# Nanobody variants against a VOC domain-containing protein

Target, a VOC domain-containing protein: MILGVDHVQITIPKGAEEEGKSFYCDILGLKEVEKPDSLKGRGGFWLEAGSLQVHVGTEEGFDRLSTKAHVAYQVEDISFWRDRLSENKIEIFDSVPIPGFERFEFRDPFGNRVEMIQEIK

Starting nanobody, numbered sequentially rather than by an antibody scheme: EVQLVESGGGLVQPGGSLRLSCAASGFDFSISFMSWVRQAPGKGLEWVSYISAFLGYTNYADSVKGRFTISRDNSKNTLYLQMNSLRAEDTASYYCARINPQDGGLDVWGQGTLVTVSS

Predicted complex (target, then binder):
Amino acid sequence: MILGVDHVQITIPKGAEEEGKSFYCDILGLKEVEKPDSLKGRGGFWLEAGSLQVHVGTEEGFDRLSTKAHVAYQVEDISFWRDRLSENKIEIFDSVPIPGFERFEFRDPFGNRVEMIQEIK
Amino acid sequence: EVQLVESGGGLVQPGGSLRLSCAASGFDFSISFMSWVRQAPGKGLEWVSYISAFLGYTNYADSVKGRFTISRDNSKNTLYLQMNSLRAEDTASYYCARINPQDGGLDVWGQGTLVTVSS
Repeated sequence: MILGVDHVQITIPKGAEEEGKSFYCDILGLKEVEKPDSLKGRGGFWLEAGSLQVHVGTEEGFDRLSTKAHVAYQVEDISFWRDRLSENKIEIFDSVPIPGFERFEFRDPFGNRVEMIQEIK
Repeated sequence: EVQLVESGGGLVQPGGSLRLSCAASGFDFSISFMSWVRQAPGKGLEWVSYISAFLGYTNYADSVKGRFTISRDNSKNTLYLQMNSLRAEDTASYYCARINPQDGGLDVWGQGTLVTVSS
């Protein structure tokens, strides 16, 4: 029986870890966690997102802009995140509505698609 | 009206340099991902470079890495492409374009500026 999702992986360009942390840690507020010693030589960094992790690996290429693949982060206050992203000059766009939810999408600096979503009660 | 207008093209010898400019108007340039693409005579479009809005992260096609530099000046709503060590195969019409964040495609284009690298 599958019990759930343990982690998700996204990629950024090789050598872009400092820019990646500026975005995901400083702007999005995700907390960096330490990689196991066996994996420290591979580049990238790991983040905590609630009960699961986001693993940021490194990969060369530019097709990040052409794919629909993305991570959707559950948020407590989506209006706060709209304001925070706008204050940081991050363009947001609305997607096709999902009944019972508010959501929007944006791009990280490397072109990865990112979504934020909140259930409306 | 949303517009992009390129300038700075011309004739240059191999090994030379040119700087392309792209003036933007009618939209918020400071939050937009921007791109350069080119089309050599009789060929398809080739992506050259992009620059993000936040942090100004840059990325390049392998064919131009180390020779071309994309930059932006948000106070002047202007995108630049510095082209060094030009080669004959860089001969093309160069287009400035805005990246649509929804699908990663190019939704606003300039009319292009011709760069000819020839002895």

Every structure and every effect on binding described here was computed, and none was measured.

## Contacts near target F23, K89 and F93

The F54L/G104F variant was predicted to be a far worse binder than the starting design, the initial template. Binder F54 (CDR2) had rested against target F23, I27 and I90, while G104 (CDR3) only grazed target L65 and R107. The variant could not be placed reliably, leaving open whether the lost ring or the added one mattered more.

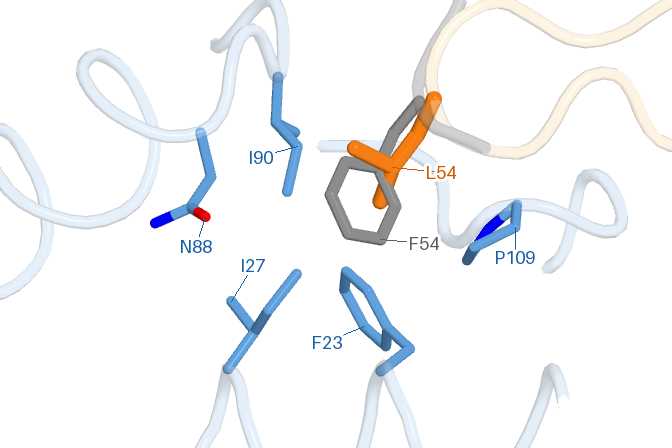
F54L beside target F23, I27 and I90, with the old side chain gray, the new one orange and target residues blue. Here and below, any dashes link polar atoms that lie close in one sampled model; only those that persist from model to model count as bonds in the text.

Bearing I31V and P101F, the binder was expected to bind less strongly. Binder I31 (CDR1) had lain against target K89 and E91. Binder P101 (CDR3) had met target E91 and F93, and its backbone hydrogen-bonded to target R107. No dependable pose emerged to show which change was responsible.

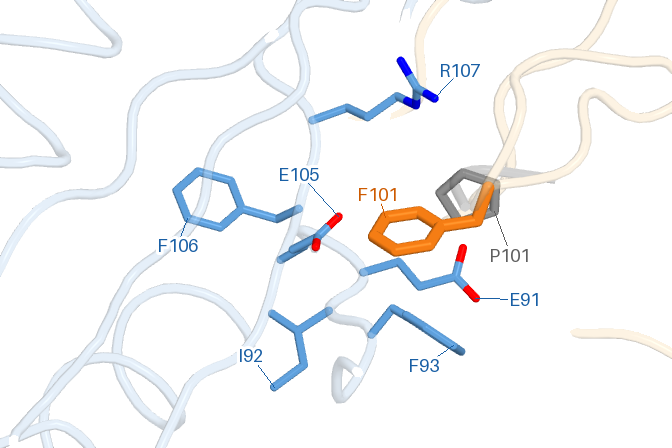
P101F near target E91, F93 and R107.

Set against the template, A53F/I99T was predicted to bind far more weakly. Binder A53 (CDR2) had brushed target K89, and I99 (CDR3) had made a hydrophobic contact with target L65. The variant's pose was uncertain, though crowding by phenylalanine and the smaller, more polar threonine were both plausible causes.

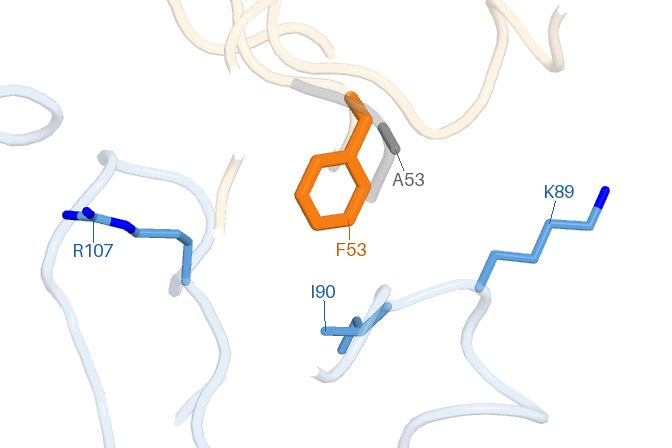
A53F near target K89, I90 and R107.

When P101M was introduced, predicted binding held about steady. Methionine kept the contact with target F93 and the backbone hydrogen bond to target R107, and traded packing against target E91 for packing against R107. The proline ring therefore seemed dispensable here, but with no clear gain the template was retained.

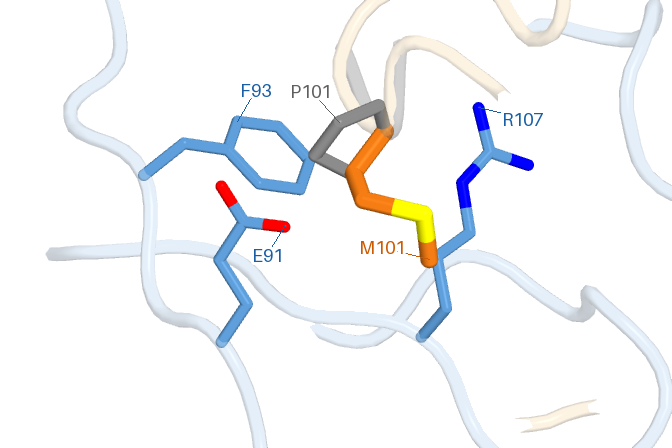
P101M with target E91, F93 and R107.

## Around target R107 and L65

The F33L/D103T variant was modelled as a stronger binder than the template. In CDR1, F33 had contacted target P109, whereas leucine lay against target R107. Position 103 in CDR3 remained peripheral. Binder Y50 (CDR2) moved its hydrogen bond from the backbone of target F110 to that of P109, and binder Q102 (CDR3) lost its bond to the backbone of target D94. Leucine may have suited the aliphatic stretch of the arginine, but neither change was tested alone. Both entered the template.

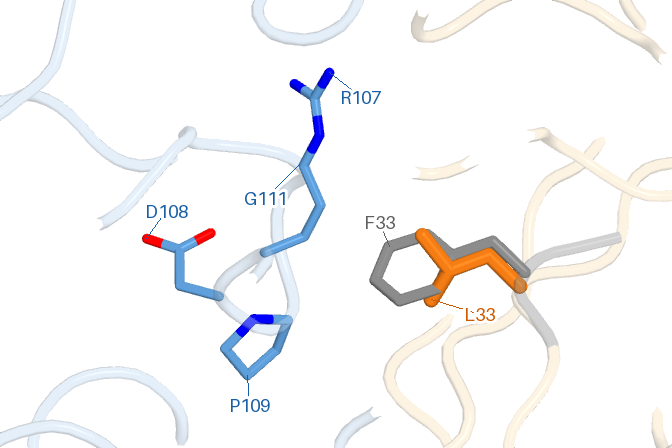
F33L beside target R107 and P109.

With S30E and I31D, predicted affinity fell. Position 30 in CDR1 stayed marginal to target K89, and aspartate at 31 lost the close fit that isoleucine had against target K89 and E91. Neither acid formed a salt bridge with the lysine, and the nearby glutamate may have repelled them.

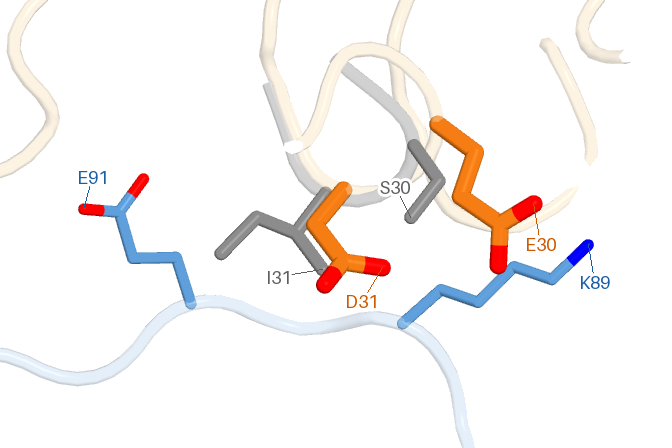
I31D and S30E near target K89 and E91.

The G104N variant was predicted to be a far worse binder than the template. Glycine had made only glancing contact with target L65 and R107, yet this single change left no reliable pose. Together with the earlier variant containing G104F, this suggested little room for a side chain, or a loop conformation that needed glycine.

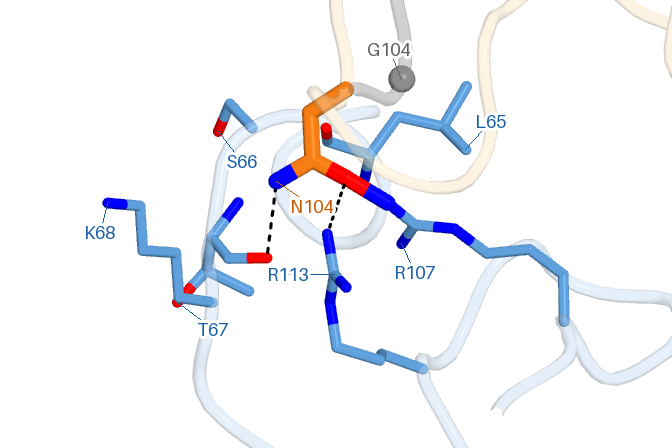
G104N near target L65, S66 and R107.

Carrying I99E and P101G, the binder was expected to bind much less strongly. The changes put a charge where isoleucine had met target L65 and removed the side chain facing target E91 and F93. Lost packing or a looser CDR3 could have contributed, but the variant's placement was too uncertain to tell.

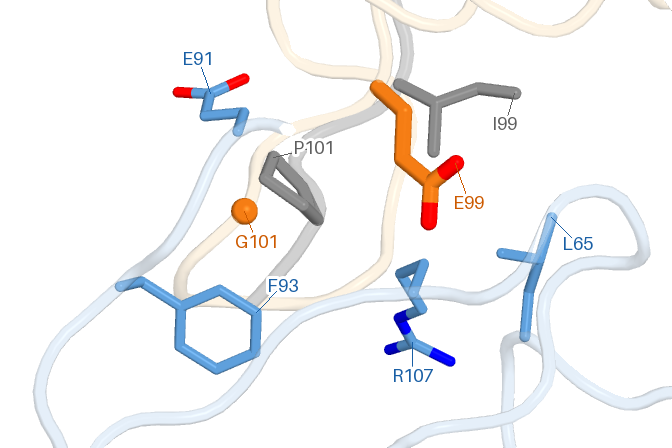
P101G and I99E, overlaid on the template's pose, with target L65, E91, F93 and R107.

## The target loops around P109 and E91

Compared with the template, Y50K/Y57W was predicted to bind far more weakly. Lysine formed a salt bridge with target D63 in place of the tyrosine's hydrogen bond to the target P109 backbone. In CDR2, Y57 had spanned target P13, A16, E19, P109 and F110, but tryptophan kept only P13 and F110. Binder L33 also left target R107. The new charge pair evidently did not offset these losses.

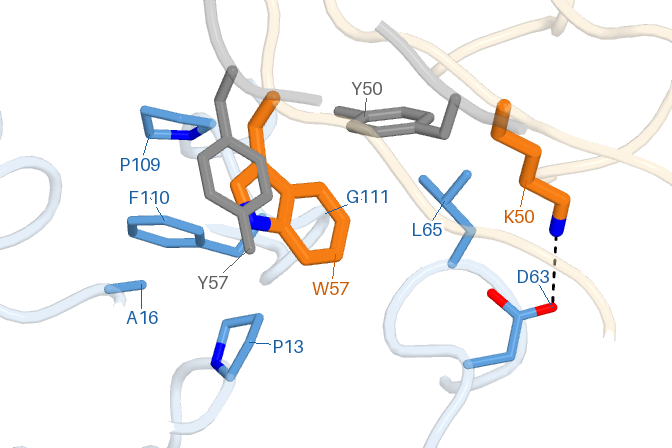
Y57W and Y50K with target P13, D63, P109 and F110.

When Q102F and T103D were introduced, modelled binding declined. Like glutamine, phenylalanine lay against target F93 and made a backbone hydrogen bond to target R113. The restored aspartate, like threonine, only skimmed target L65 and R107. These nearly identical contacts did not explain the decline.

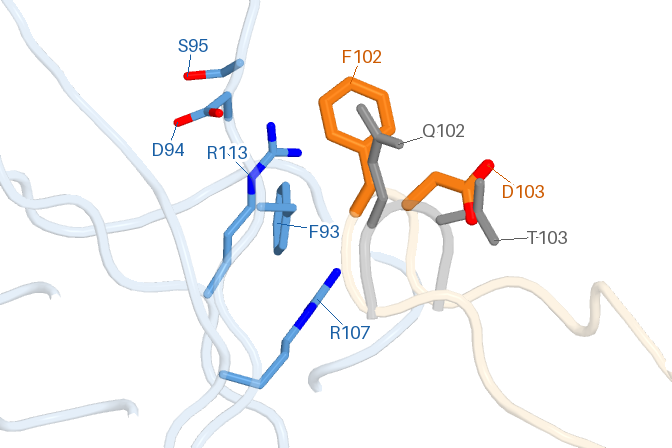
Q102F and T103D near target F93, R107 and R113.

The A53V/Y57M variant was computed to be a much weaker binder than the template. It added a branched side chain near target K89 and removed the aromatic ring that had covered target P13, P109 and F110. Without a trustworthy pose, the two effects could not be separated.

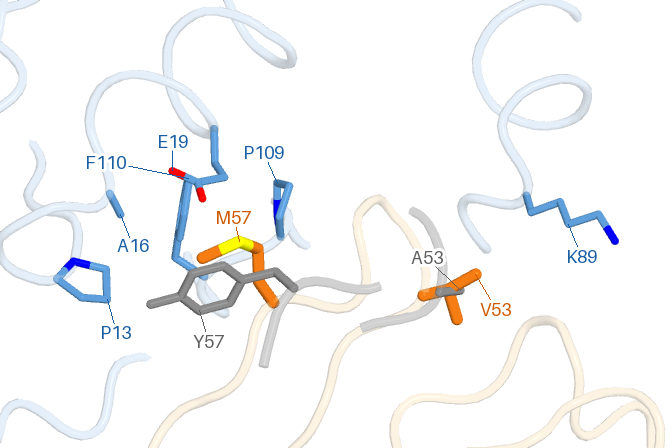
Y57M and A53V with target P13, K89, P109 and F110.

With S32K, predicted affinity rose. The CDR1 serine had made no consistent contact, whereas lysine lay along target E91 and formed a salt bridge with it. Because this was the only change, the gain belonged to the lysine, most likely through its reach and complementary charge. K32 was carried forward.

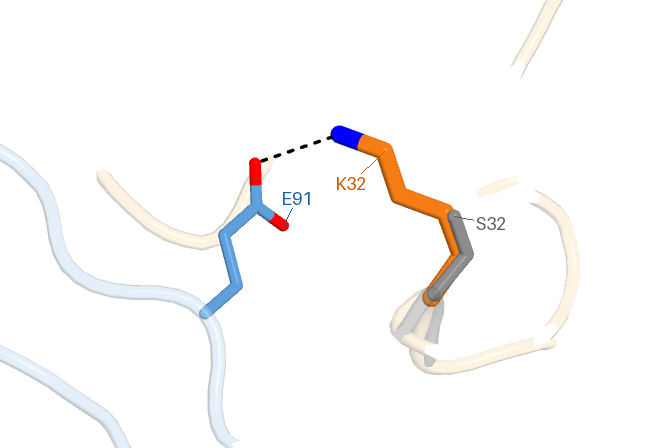
S32K beside target E91.

The G56D/Q102R variant was predicted to be a far worse binder than the new template. Binder G56 (CDR2) had no persistent target contact, while Q102 had met target F93 and R113. No reliable complex was obtained. Aspartate may have strained the CDR2 turn, or arginine may have been repelled by target R107 and R113.

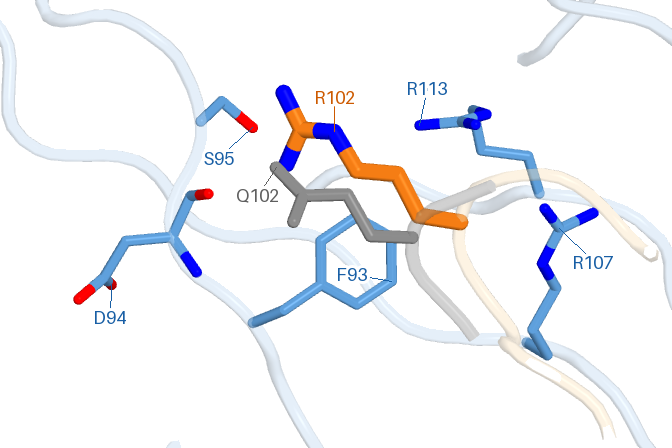
Q102R, overlaid on the template's pose, near target F93, R107 and R113.

## The helical patch at target F23 and its neighbors

Bearing F54L and Y57W, the binder was expected to bind far less strongly. Leucine kept target F23 and I90 but lost I27, N88 and P109, and tryptophan also lost P109. Binder L55 picked up that proline, but L33 left target R107 and the Y50 hydrogen bond returned to target F110. Both variants with W57 had thus lost contact between position 57 and target P109, hinting that the larger ring fitted poorly.

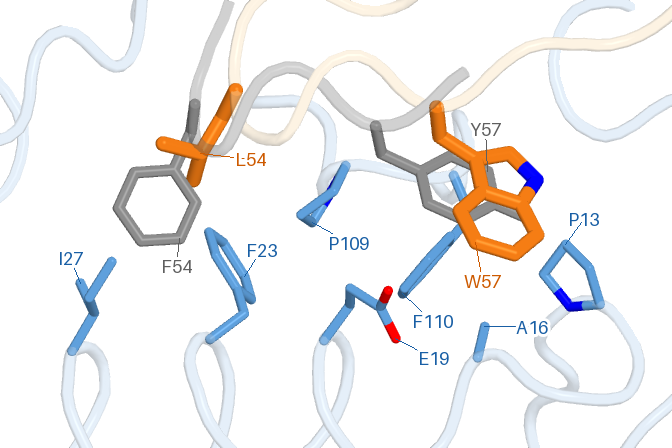
Y57W and F54L with target F23, I27, P109 and F110.

Against the template, A53G/F54G was predicted to bind more tightly. Position 53 still only brushed target K89. Position 54 gave up all its hydrophobic contacts but gained a hydrogen bond between its backbone and that of target K89. Binder L55 left target E19 and took over target F23 and I27, while Y50 lost contact with target L65. The glycines probably let CDR2 settle differently, so that a neighbor covered the patch the ring had vacated. They entered the template as a pair.

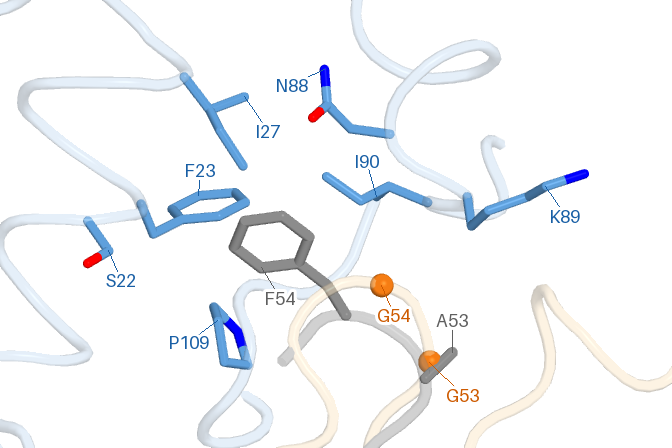
F54G and A53G with target F23, I27 and K89.

When K32S and Q102F were introduced, predicted binding declined. Serine lost the salt bridge and scarcely reached target E91. Phenylalanine kept target F93 and regained a backbone hydrogen bond to target R113 that the template now lacked. Losing the lysine was a likely cause given its earlier effect, although Q102F had also appeared in another weaker variant.

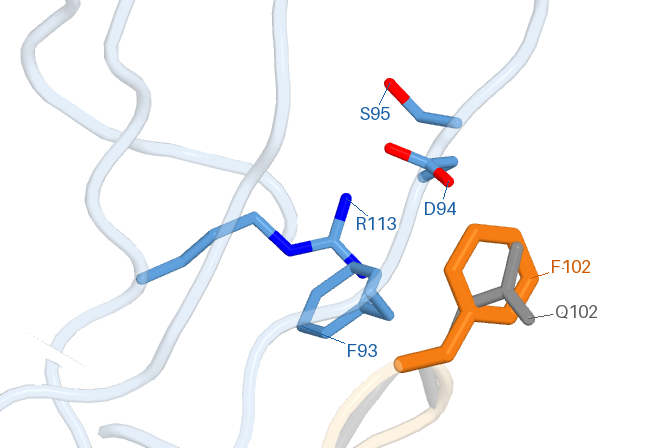
Q102F near target F93 and R113.

The S52N/Y57V variant was modelled as a weaker binder than the template. Asparagine kept the CDR2 serine's contact with target P109. Valine held target E19, P109 and F110 but no longer reached P13 or A16. Binder L55 lost target S22, and the Y50 hydrogen bond shifted to target F110. New contacts, from binder I31 to target I90 and binder Y50 to target L65, apparently did not compensate.

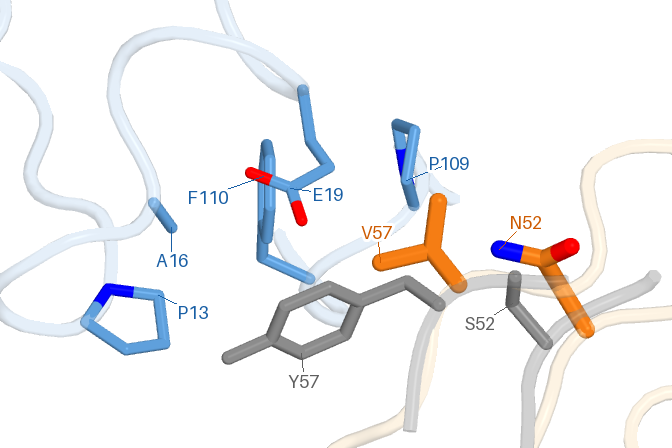
Y57V and S52N with target P13, A16, P109 and F110.

With S30W and P101M, predicted affinity fell sharply. Serine had sat at the edge of the interface near target K89, and proline against target E91 and F93. The variant had no convincing pose. The earlier tolerance of P101M cast suspicion on the bulky tryptophan, though the template had since changed.

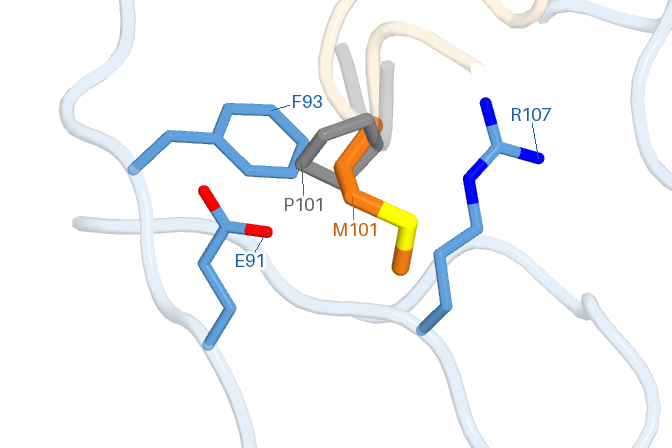
P101M beside target E91, F93 and R107.

The Y50D/G54N variant was predicted to be a far worse binder than the template. Aspartate lost the hydrogen bond to the target P109 backbone and only grazed target L65. Asparagine touched target K89 without keeping glycine's backbone bond, and binder L55 lost target S22. Either missing hydrogen bond could have contributed.

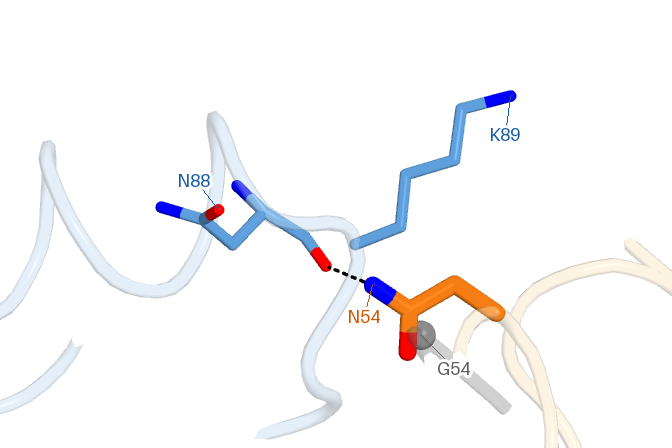
G54N near target N88 and K89.

## The interface as a whole

The best design combined S32K, F33L, A53G, F54G and D103T. It had a confidently modelled interface and was predicted to bind far better than the starting nanobody.

Final sequence: EVQLVESGGGLVQPGGSLRLSCAASGFDFSIKLMSWVRQAPGKGLEWVSYISGGLGYTNYADSVKGRFTISRDNSKNTLYLQMNSLRAEDTASYYCARINPQTGGLDVWGQGTLVTVSS

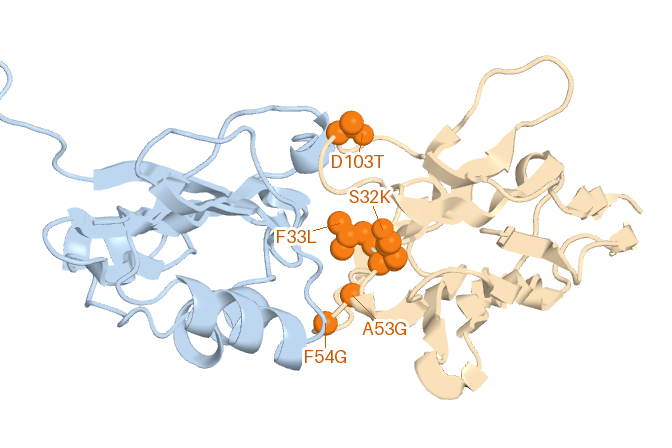
The final complex, with the target pale blue, the binder pale orange and side chains that differ from the start as orange spheres.

The predictions favored a lysine at binder position 32 to pair with target E91, the only gain traced to a single change. They also favored nonpolar side chains along the target's loops and nearby surface: binder I31 against target K89 and E91, L33 against target R107, I99 against target L65, and P101 against target F93. Methionine served about equally at 101 in the starting design. Binder Q102 also met target F93, and T103 remained peripheral.

In CDR2, the predictions favored glycines at 53 and 54, with a backbone hydrogen bond from 54 to target K89 and with binder L55 covering target S22, F23 and I27. Around target P109, they favored binder Y50 as a hydrogen-bond donor, a small S52, and Y57 reaching across to target P13 and F110.

The clearest thing to avoid was replacing binder G104. Variants with acids at 30 and 31, more bulk at 30 or 53, polar residues at 99, or substitutes for Y50, Y57 or Q102 were also predicted to bind worse, although each of those changes was tested only alongside another.